# Shaping a minibinder for an archaeal RNA 2',3'-cyclic phosphodiesterase

Let's begin with a tyrosine. It sits on a loop of our target, an archaeal RNA 2',3'-cyclic phosphodiesterase, in a site that mixes nonpolar side chains with many lysines and arginines.

Here is the target: MADFRGFIAVDIDCFQSILEFMENLKRVPARLKIVEPENIHLTLKFLGNTGEEMLSEIEEIMKEAVKDISPFTMNVENVGVFPSESYIKIIWIGTENKRELISIADRLNEMLQSLGYKREKREFSPHITVARVKRTIDKKILLSLLEEYKGKHFGELKVDSIKLKKSVLTPSGAIYSTLKEVKLG

And here is our starting binder, 70 residues long: QSEEQKEKNFKEMQQILKETKEGFQGDFNVSDEVEAMYDAIYEKVQNREITYEEFLDEMDDLFDAIEEFQ

Predicted complex (target, then binder):
């Protein structure tokens, strides 16, 4: 059976406000790799290397994880960096009003153990990566832009499905494709 | 490279590692695989077994792994 590198996620609509942020990031004199709008997402659970023979069992767990959760909205707001403002490698957008998202992630984390996927030890803390910082940045200009976006409300996202996705690494970054989609409700 | 420059590089590498570890404990979840990569880099720095350029390369690999799975 062929293996794939998998994760379970919610795709994020690339609101005009997010596109504007990404365009402003492109103008910073730095080596940034901006995530393609169609690829922005919020990861709920990493699976890592997974065999294709596991797809049906993973899908059934995904269905169980959401079966009593109706479609919901959450806020997409605020920006941040990782690991820190003195060493910036990832630029991300945050979320609020995410009670249902946390519940789904916790259920996936618990139930996927039955298929051999290790339980994530840390509390779920969702992030939406929008840019990767390679080696060189002008921190003053970048931090000034990020300050303009502190507390920024990008939009409300209706979450009505979760997806099992695979990742394929290429020289230009990861390429994602959807293997399974499970609707809420 | 002078001994003074080597010591400055060592302190900078230590600070970067400290901030990265604090991030893992805060708002940014990472996998056990990423934490193992971090630990390996940390040990090389503490044992002075890595140059600053090698460190930057390994940190790029670490963040590539974070980006693929996050």
């Amino acid at each position: 059976m062929a293996d794939f590198r998998g994760f379970i996620a919610v795709d994020i609509d690339c609101f005009q406000s997010i596109l504007e942020f990404m365009e402003n990031l492109k103008r910073v004199p730095a080596r940034l790799k901006i995530v393609e709008p169609e690829n922005i997402h919020l990861t709920l659970k990493f699976l890592g290397n997974t065999g294709e023979e596991m797809l049906s069992e993973i899908e059934e767990i995904m269905k169980e994880a959401v079966k009593d959760i109706s479609p919901f909205t959450m806020n997409v707001e605020n920006v941040g960096v990782f690991p820190s403002e003195s060493y910036i490698k990832i630029i991300w957008i945050g979320t609020e009003n995410k009670r249902e998202l946390i519940s789904i992630a916790d259920r996936l984390n618990e139930m996927l153990q039955s298929l051999g996927y290790k339980r994530e030890k840390r509390e779920f803390s969702p992030h939406i990566t929008v840019a990767r910082v390679k080696r060189t940045i002008d921190k003053k200009i970048l931090l000034s832009l990020l300050e303009e976006y502190k507390g920024k409300h990008f939009g409300e996202l209706k979450v009505d499905s979760i997806k099992l996705k695979k990742s394929v690494l290429t020289p230009s970054g990861a390429i994602y494709s959807t293997l399974k989609e499970v609707k809420l409700g | 490279q002078s001994e003074e420059q080597k010591e400055k590089n060592f302190k900078e590498m230590q600070q970067i590692l400290k901030e990265t570890k604090e991030g893992f404990q805060g708002d940014f979840n990472v996998s056990d695989e990423v934490e193992a990569m971090y630990d390996a880099i940390y040990e090389k720095v503490q044992n002075r077994e890595i140059t600053y350029e090698e460190f930057l390369d390994e940190m790029d690999d670490l963040f590539d792994a974070i980006e693929e799975f996050q």

Every structure and every effect on binding that I describe comes from computation, not from experiment. Each round makes one or two swaps in the parent sequence, meaning the best design so far.

## Round 1: F24→W

In the binder's first helix, F24 leans on the target's F82, and its backbone hydrogen-bonds to target R122. F24→W yields a predicted affinity about equal to that of the parent sequence, which we keep.

The tryptophan holds the backbone bond but rests against R122 instead of F82, while binder F63 leaves target I90. The gains and losses may simply cancel.

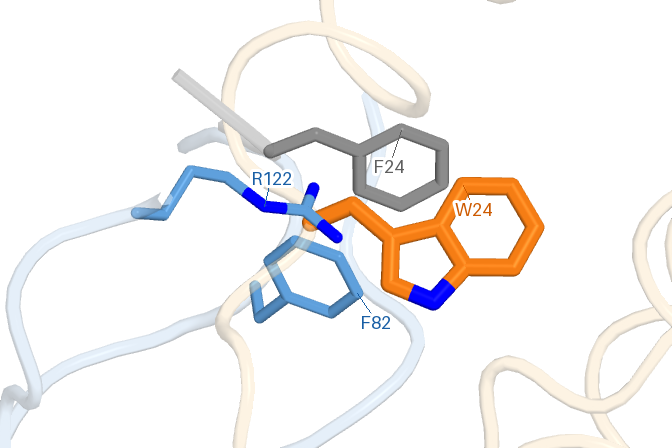
F24→W beside target F82 and R122, with the old side chain gray, the new one orange and target residues blue. These views use one predicted model apiece and draw its polar contacts as dashes; a bond that most other predictions lack is treated as absent in the text.

## Round 2: E19→Q

On the same helix, E19 hydrogen-bonds to the target's loop serines, S84 and S86. Adding E19→Q should make binding little different, so the parent sequence stays.

The glutamine gives up both serines and lies against target P83. Binder T20 and F24 lose contacts, but binder L56 reaches target Y87, our tyrosine, which may help compensate.

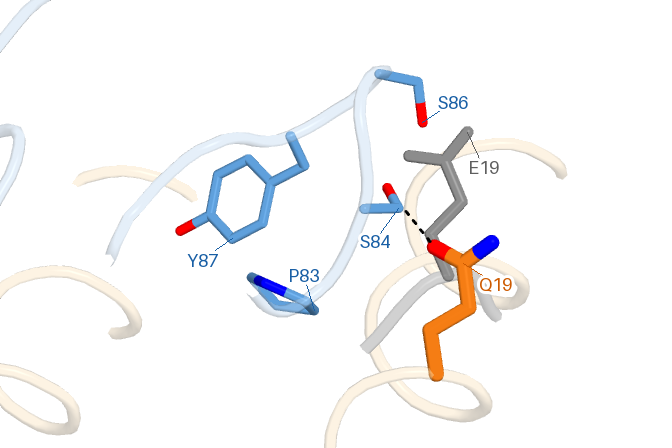
E19→Q with target P83, S84, S86 and Y87.

## Round 3: G23→V/F28→L

The binder's G23, in helix 1, only grazes target F82. In the following loop, its F28 nestles among target F82, I90, W92 and H127. With G23→V/F28→L present, modelled binding appears enhanced, and both swaps enter the parent sequence.

The binder shifts its pose. Valine covers target F82 and P83, leucine keeps F82 and I90, and binder D27 also settles against F82. Valine plausibly fills space that glycine leaves empty, though we can't divide the credit.

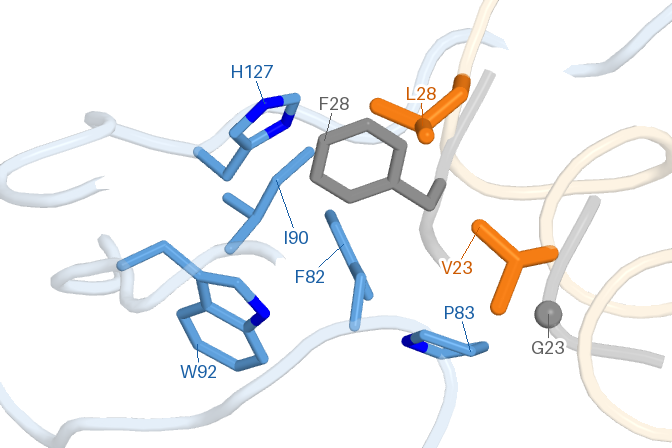
G23→V/F28→L with target F82, P83, I90, W92 and H127.

## Round 4: I16→Y/M59→L

Now look at target Y87, which the binder touches with I16 from helix 1 and M59 from helix 3. After I16→Y/M59→L, we expect a large loss in affinity relative to the parent sequence, and we drop the pair.

Both new residues still touch Y87, so the contacts don't explain the loss. Perhaps the fit around that ring depends on side-chain shape.

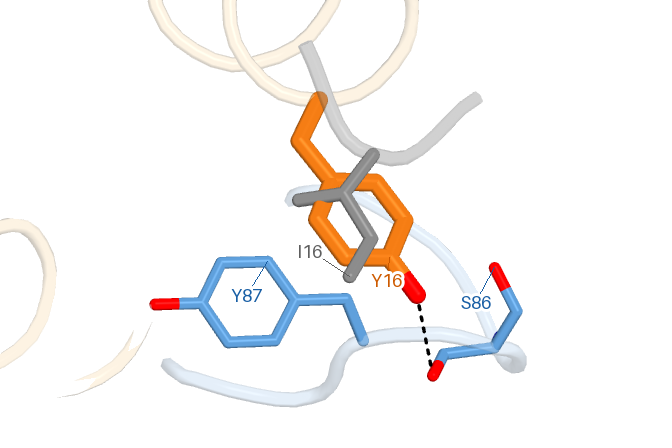
I16→Y beside target S86 and Y87.

## Round 5: I16→L/D64→Q

Binder I16 rests on target Y87, while D64, in the binder's third helix, forms a salt bridge with target K134. I16→L/D64→Q is a predicted loss for binding, and neither swap stays.

Leucine still meets Y87, but the glutamine merely brushes target K33 and R132. Losing the salt bridge is a likely cost, although the leucine may contribute too.

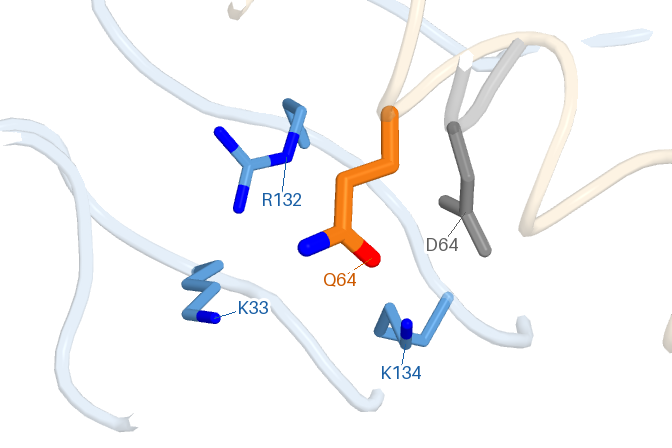
D64→Q with target K33, R132 and K134.

## Round 6: E19→N/E67→Q

Binder E19 bonds to target S84 and S86. Over in helix 3, E67 pairs with target K33 and lies along target R132. E19→N/E67→Q yields a binder computed to be roughly equivalent to the parent sequence, which stands.

The pose moves, with asparagine bonding to the backbone of target P83 and glutamine keeping only R132. Binder E12 picks up target S86, so new hydrogen bonds may offset what is lost.

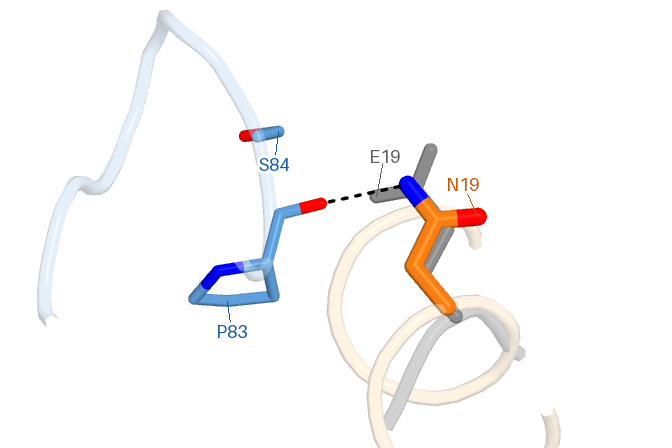
E19→N near target P83 and S84, with the old binder laid onto the new pose.

## Round 7: E67→A

Again we take binder E67, with its salt bridge to target K33 and its contact with target R132. Adding E67→A should make binding tighter, according to the prediction, and we carry it forward.

Alanine still touches R132, and the neighbouring binder E68 gains a hydrogen bond to target S167. So the K33 bridge looks dispensable. A small, helix-favoring residue may let this stretch sit more comfortably.

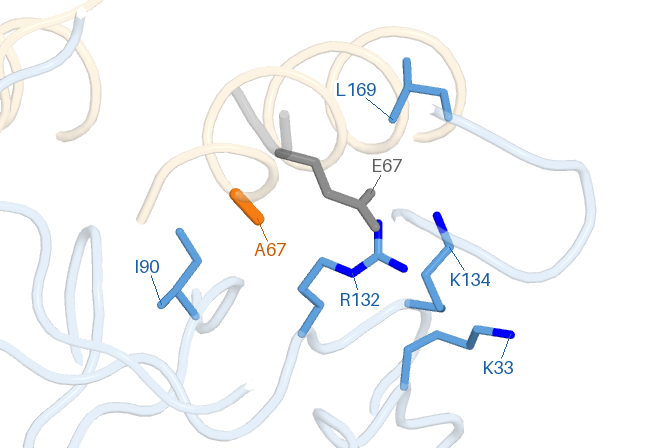
E67→A among target K33, I90, R132, K134 and L169.

## Round 8: D60→K/E68→W

Staying on helix 3, D60 forms a salt bridge with target K89. Binder E68 forms another with target R5 and also contacts target S167, L169 and Y176. In the presence of D60→K/E68→W, predicted binding appears greatly diminished, and we keep the parent sequence.

The variant can't be placed reliably on the target, so we have no new contacts to read. I suspect that removing two acids, and putting a lysine opposite a lysine, suits this positive surface poorly.

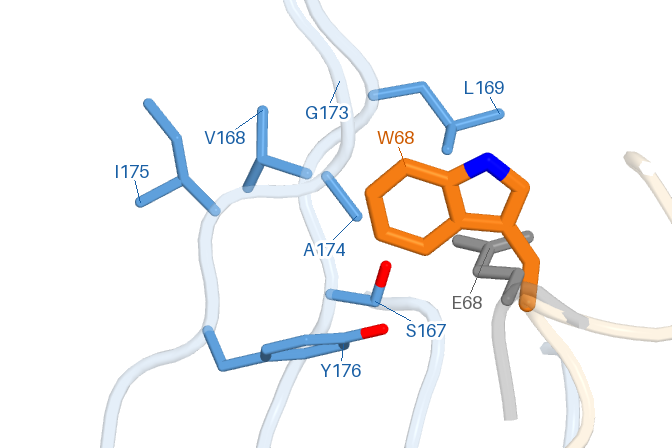
E68→W laid onto the earlier design's pose, near target S167, L169, A174 and Y176.

## Round 9: E12→R/F69→E

In binder helix 1, E12 has no lasting partner. At the end of helix 3, F69 touches target R5, F7 and F46, and its backbone bonds to target T43. After E12→R/F69→E, the binder is expected to gain affinity, and this becomes our parent sequence.

Arginine hydrogen-bonds to the side chain and backbone of target S86, despite the like charge of target K139 nearby. Glutamate keeps F46, and the backbone of binder Q70 now bonds to target H41 and T43. Either end of the interface could supply the gain.

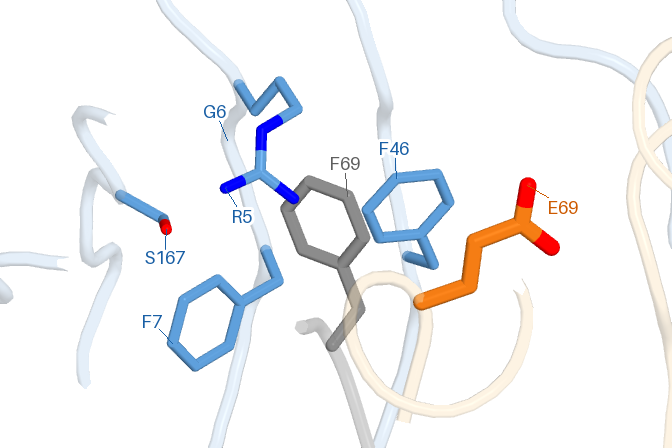
F69→E with target R5, F7, F46 and S167.

## Round 10: E68→G/E69→I

The binder's E68 pairs with target R5, and its E69 rests on target F46. E68→G/E69→I is computed to be a large loss for binding, so we leave it behind.

Isoleucine still meets F46, but glycine offers just a backbone bond to target S167, and binder N29 lets go of target K121 and R122. The missing salt bridge and a floppier helix end are plausible causes, though neither swap is tested alone.

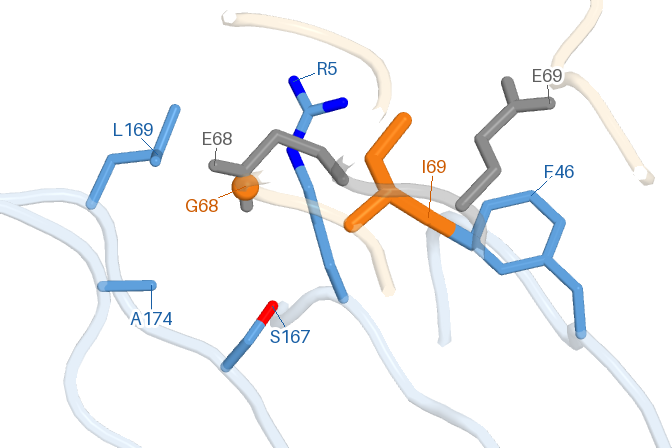
E68→G/E69→I with target R5, F46, S167, L169 and A174.

## Round 11: D60→Q/E69→M

Here we change the binder's D60, the partner of target K89, along with its E69 on target F46. D60→Q/E69→M yields what is predicted to be a looser binder, and the parent sequence remains.

Glutamine hydrogen-bonds to K89 and touches target K134, while methionine stays on F46. Contact survives, then, but two negative charges are gone, which may matter against so basic a site.

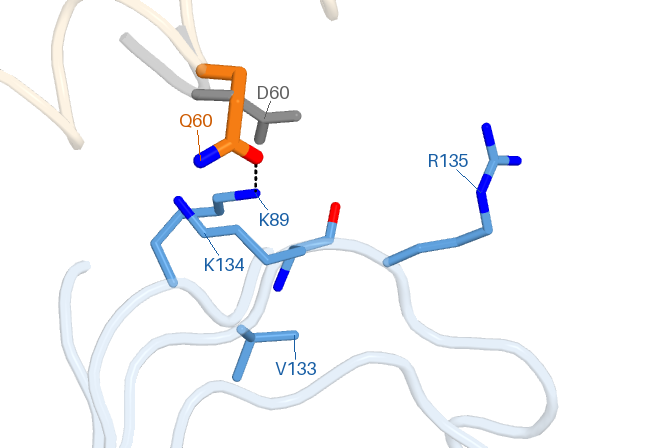
D60→Q with target K89, V133, K134 and R135.

## Round 12: N29→Y

From the binder's loop, N29 lies against target E120 and R122 and bonds to the backbone of target K121 and R122. Adding N29→Y should make modelled binding weaker, so asparagine stays.

Tyrosine reaches target F46 and E120 but makes neither backbone bond. This single swap suggests that a ring's extra surface can't replace a small amide's hydrogen bonds here.

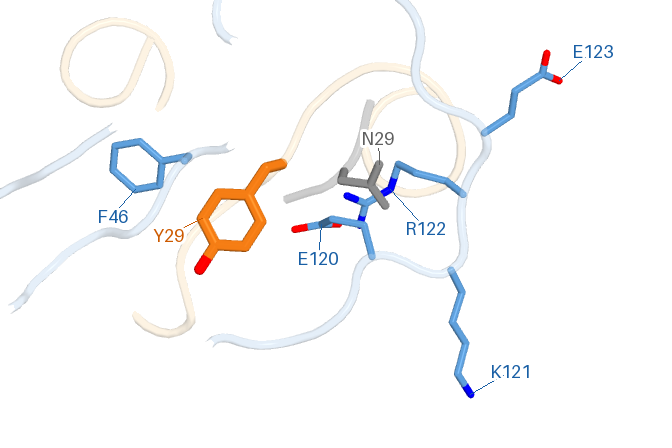
N29→Y with target F46, E120, K121 and R122.

## Round 13: F24→M/D27→P

Late in helix 1, the backbone of F24 bonds to target R122, and binder D27 touches target F82. With F24→M/D27→P, computed binding appears essentially unaffected, and the parent sequence is unchanged.

Both contacts persist, perhaps because neither needs a particular side chain. Notice, though, that binder N29 loses its bonds to the target backbone at no evident cost, so those bonds may be only part of the previous round's story.

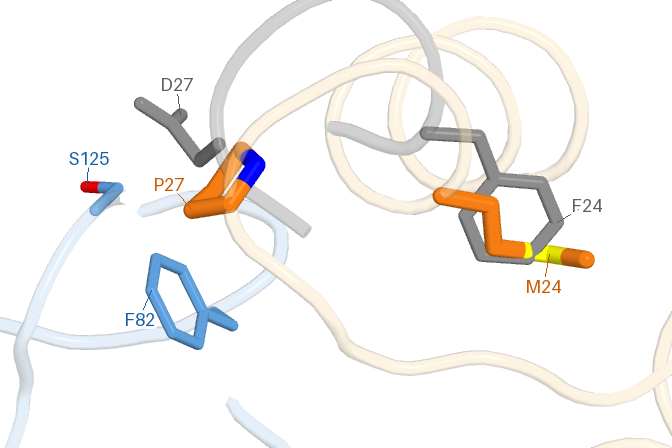
F24→M/D27→P near target F82 and S125.

## Round 14: I16→Y/F24→Y

We return to binder I16, against target Y87, and binder F24, with its backbone bond to target R122. After I16→Y/F24→Y, the binder is predicted to fall far below the parent sequence in affinity, and we set it aside.

The tyrosines keep those contacts, but binder R12, E19 and D27 each lose an interaction with the target. Both variants carrying I16→Y fare very poorly, while position 24 tolerates other large residues, so I suspect the bulk at 16.

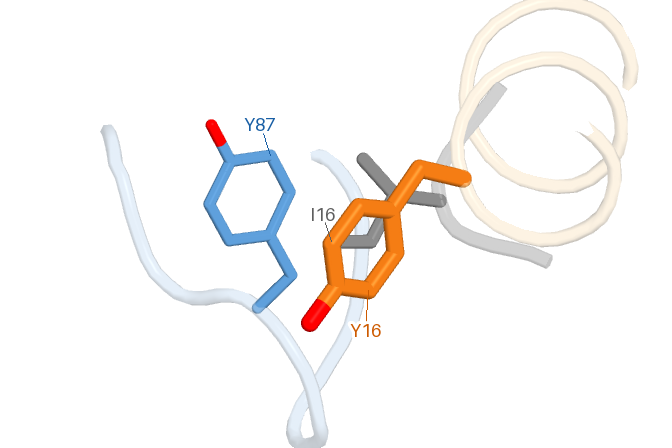
I16→Y beside target Y87.

## Round 15: R12→H/F24→W

Binder R12 hydrogen-bonds to target S86, and binder F24 meets target R122 through its backbone. R12→H/F24→W is a loss for modelled binding, and we don't take it forward.

Tryptophan preserves the backbone bond, whereas histidine finds no stable partner. Since F24→W alone is about neutral in the starting design, the lost serine bonds are the likelier cause.

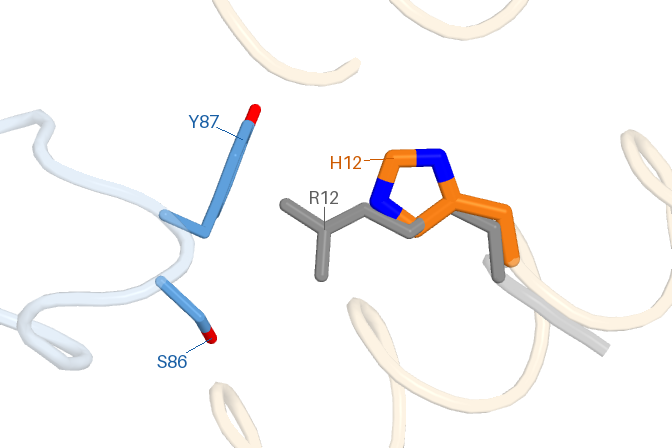
R12→H beside target S86 and Y87.

## E12→R/G23→V/F28→L/E67→A/F69→E

Our best design overall is the one from round 9. It is predicted to bind far better than the start, and its interface is modelled with confidence.

Here is its sequence: QSEEQKEKNFKRMQQILKETKEVFQGDLNVSDEVEAMYDAIYEKVQNREITYEEFLDEMDDLFDAIAEEQ

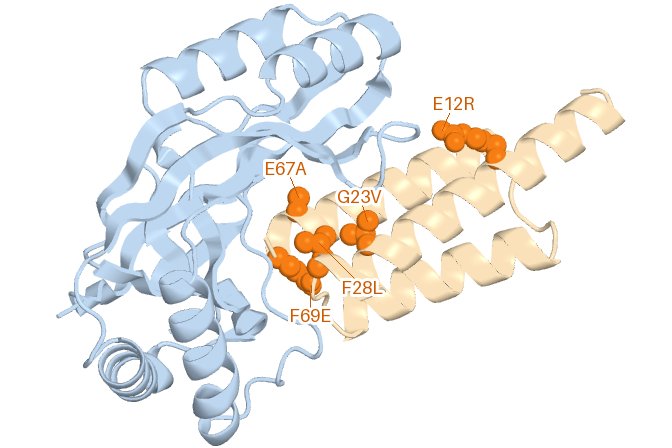
The whole final complex, with the target pale blue, the binder pale orange and side chains that differ from the start as orange spheres.

So what does this target want? The predictions favor a nonpolar centre, with binder I16 and M59 on target Y87, binder V23 and L28 on target F82, and binder F63 against target P83, K89 and I90. Alongside it they favor acids on helix 3, where D57, D60, D64 and E68 pair with target R135, K89, R132 with K134, and R5, respectively. Binder position 67 is the exception, and does better as alanine.

At the edges, they favor hydrogen-bonding side chains: arginine at binder position 12 for target S86, and asparagine at 29 for the target's loop backbone. Binder positions 19, 24 and 27 look more forgiving. They argue against tyrosine at 29 and, with the caution that these swaps come in pairs, against tyrosine at 16 or giving up the acids at 60, 64 and 68.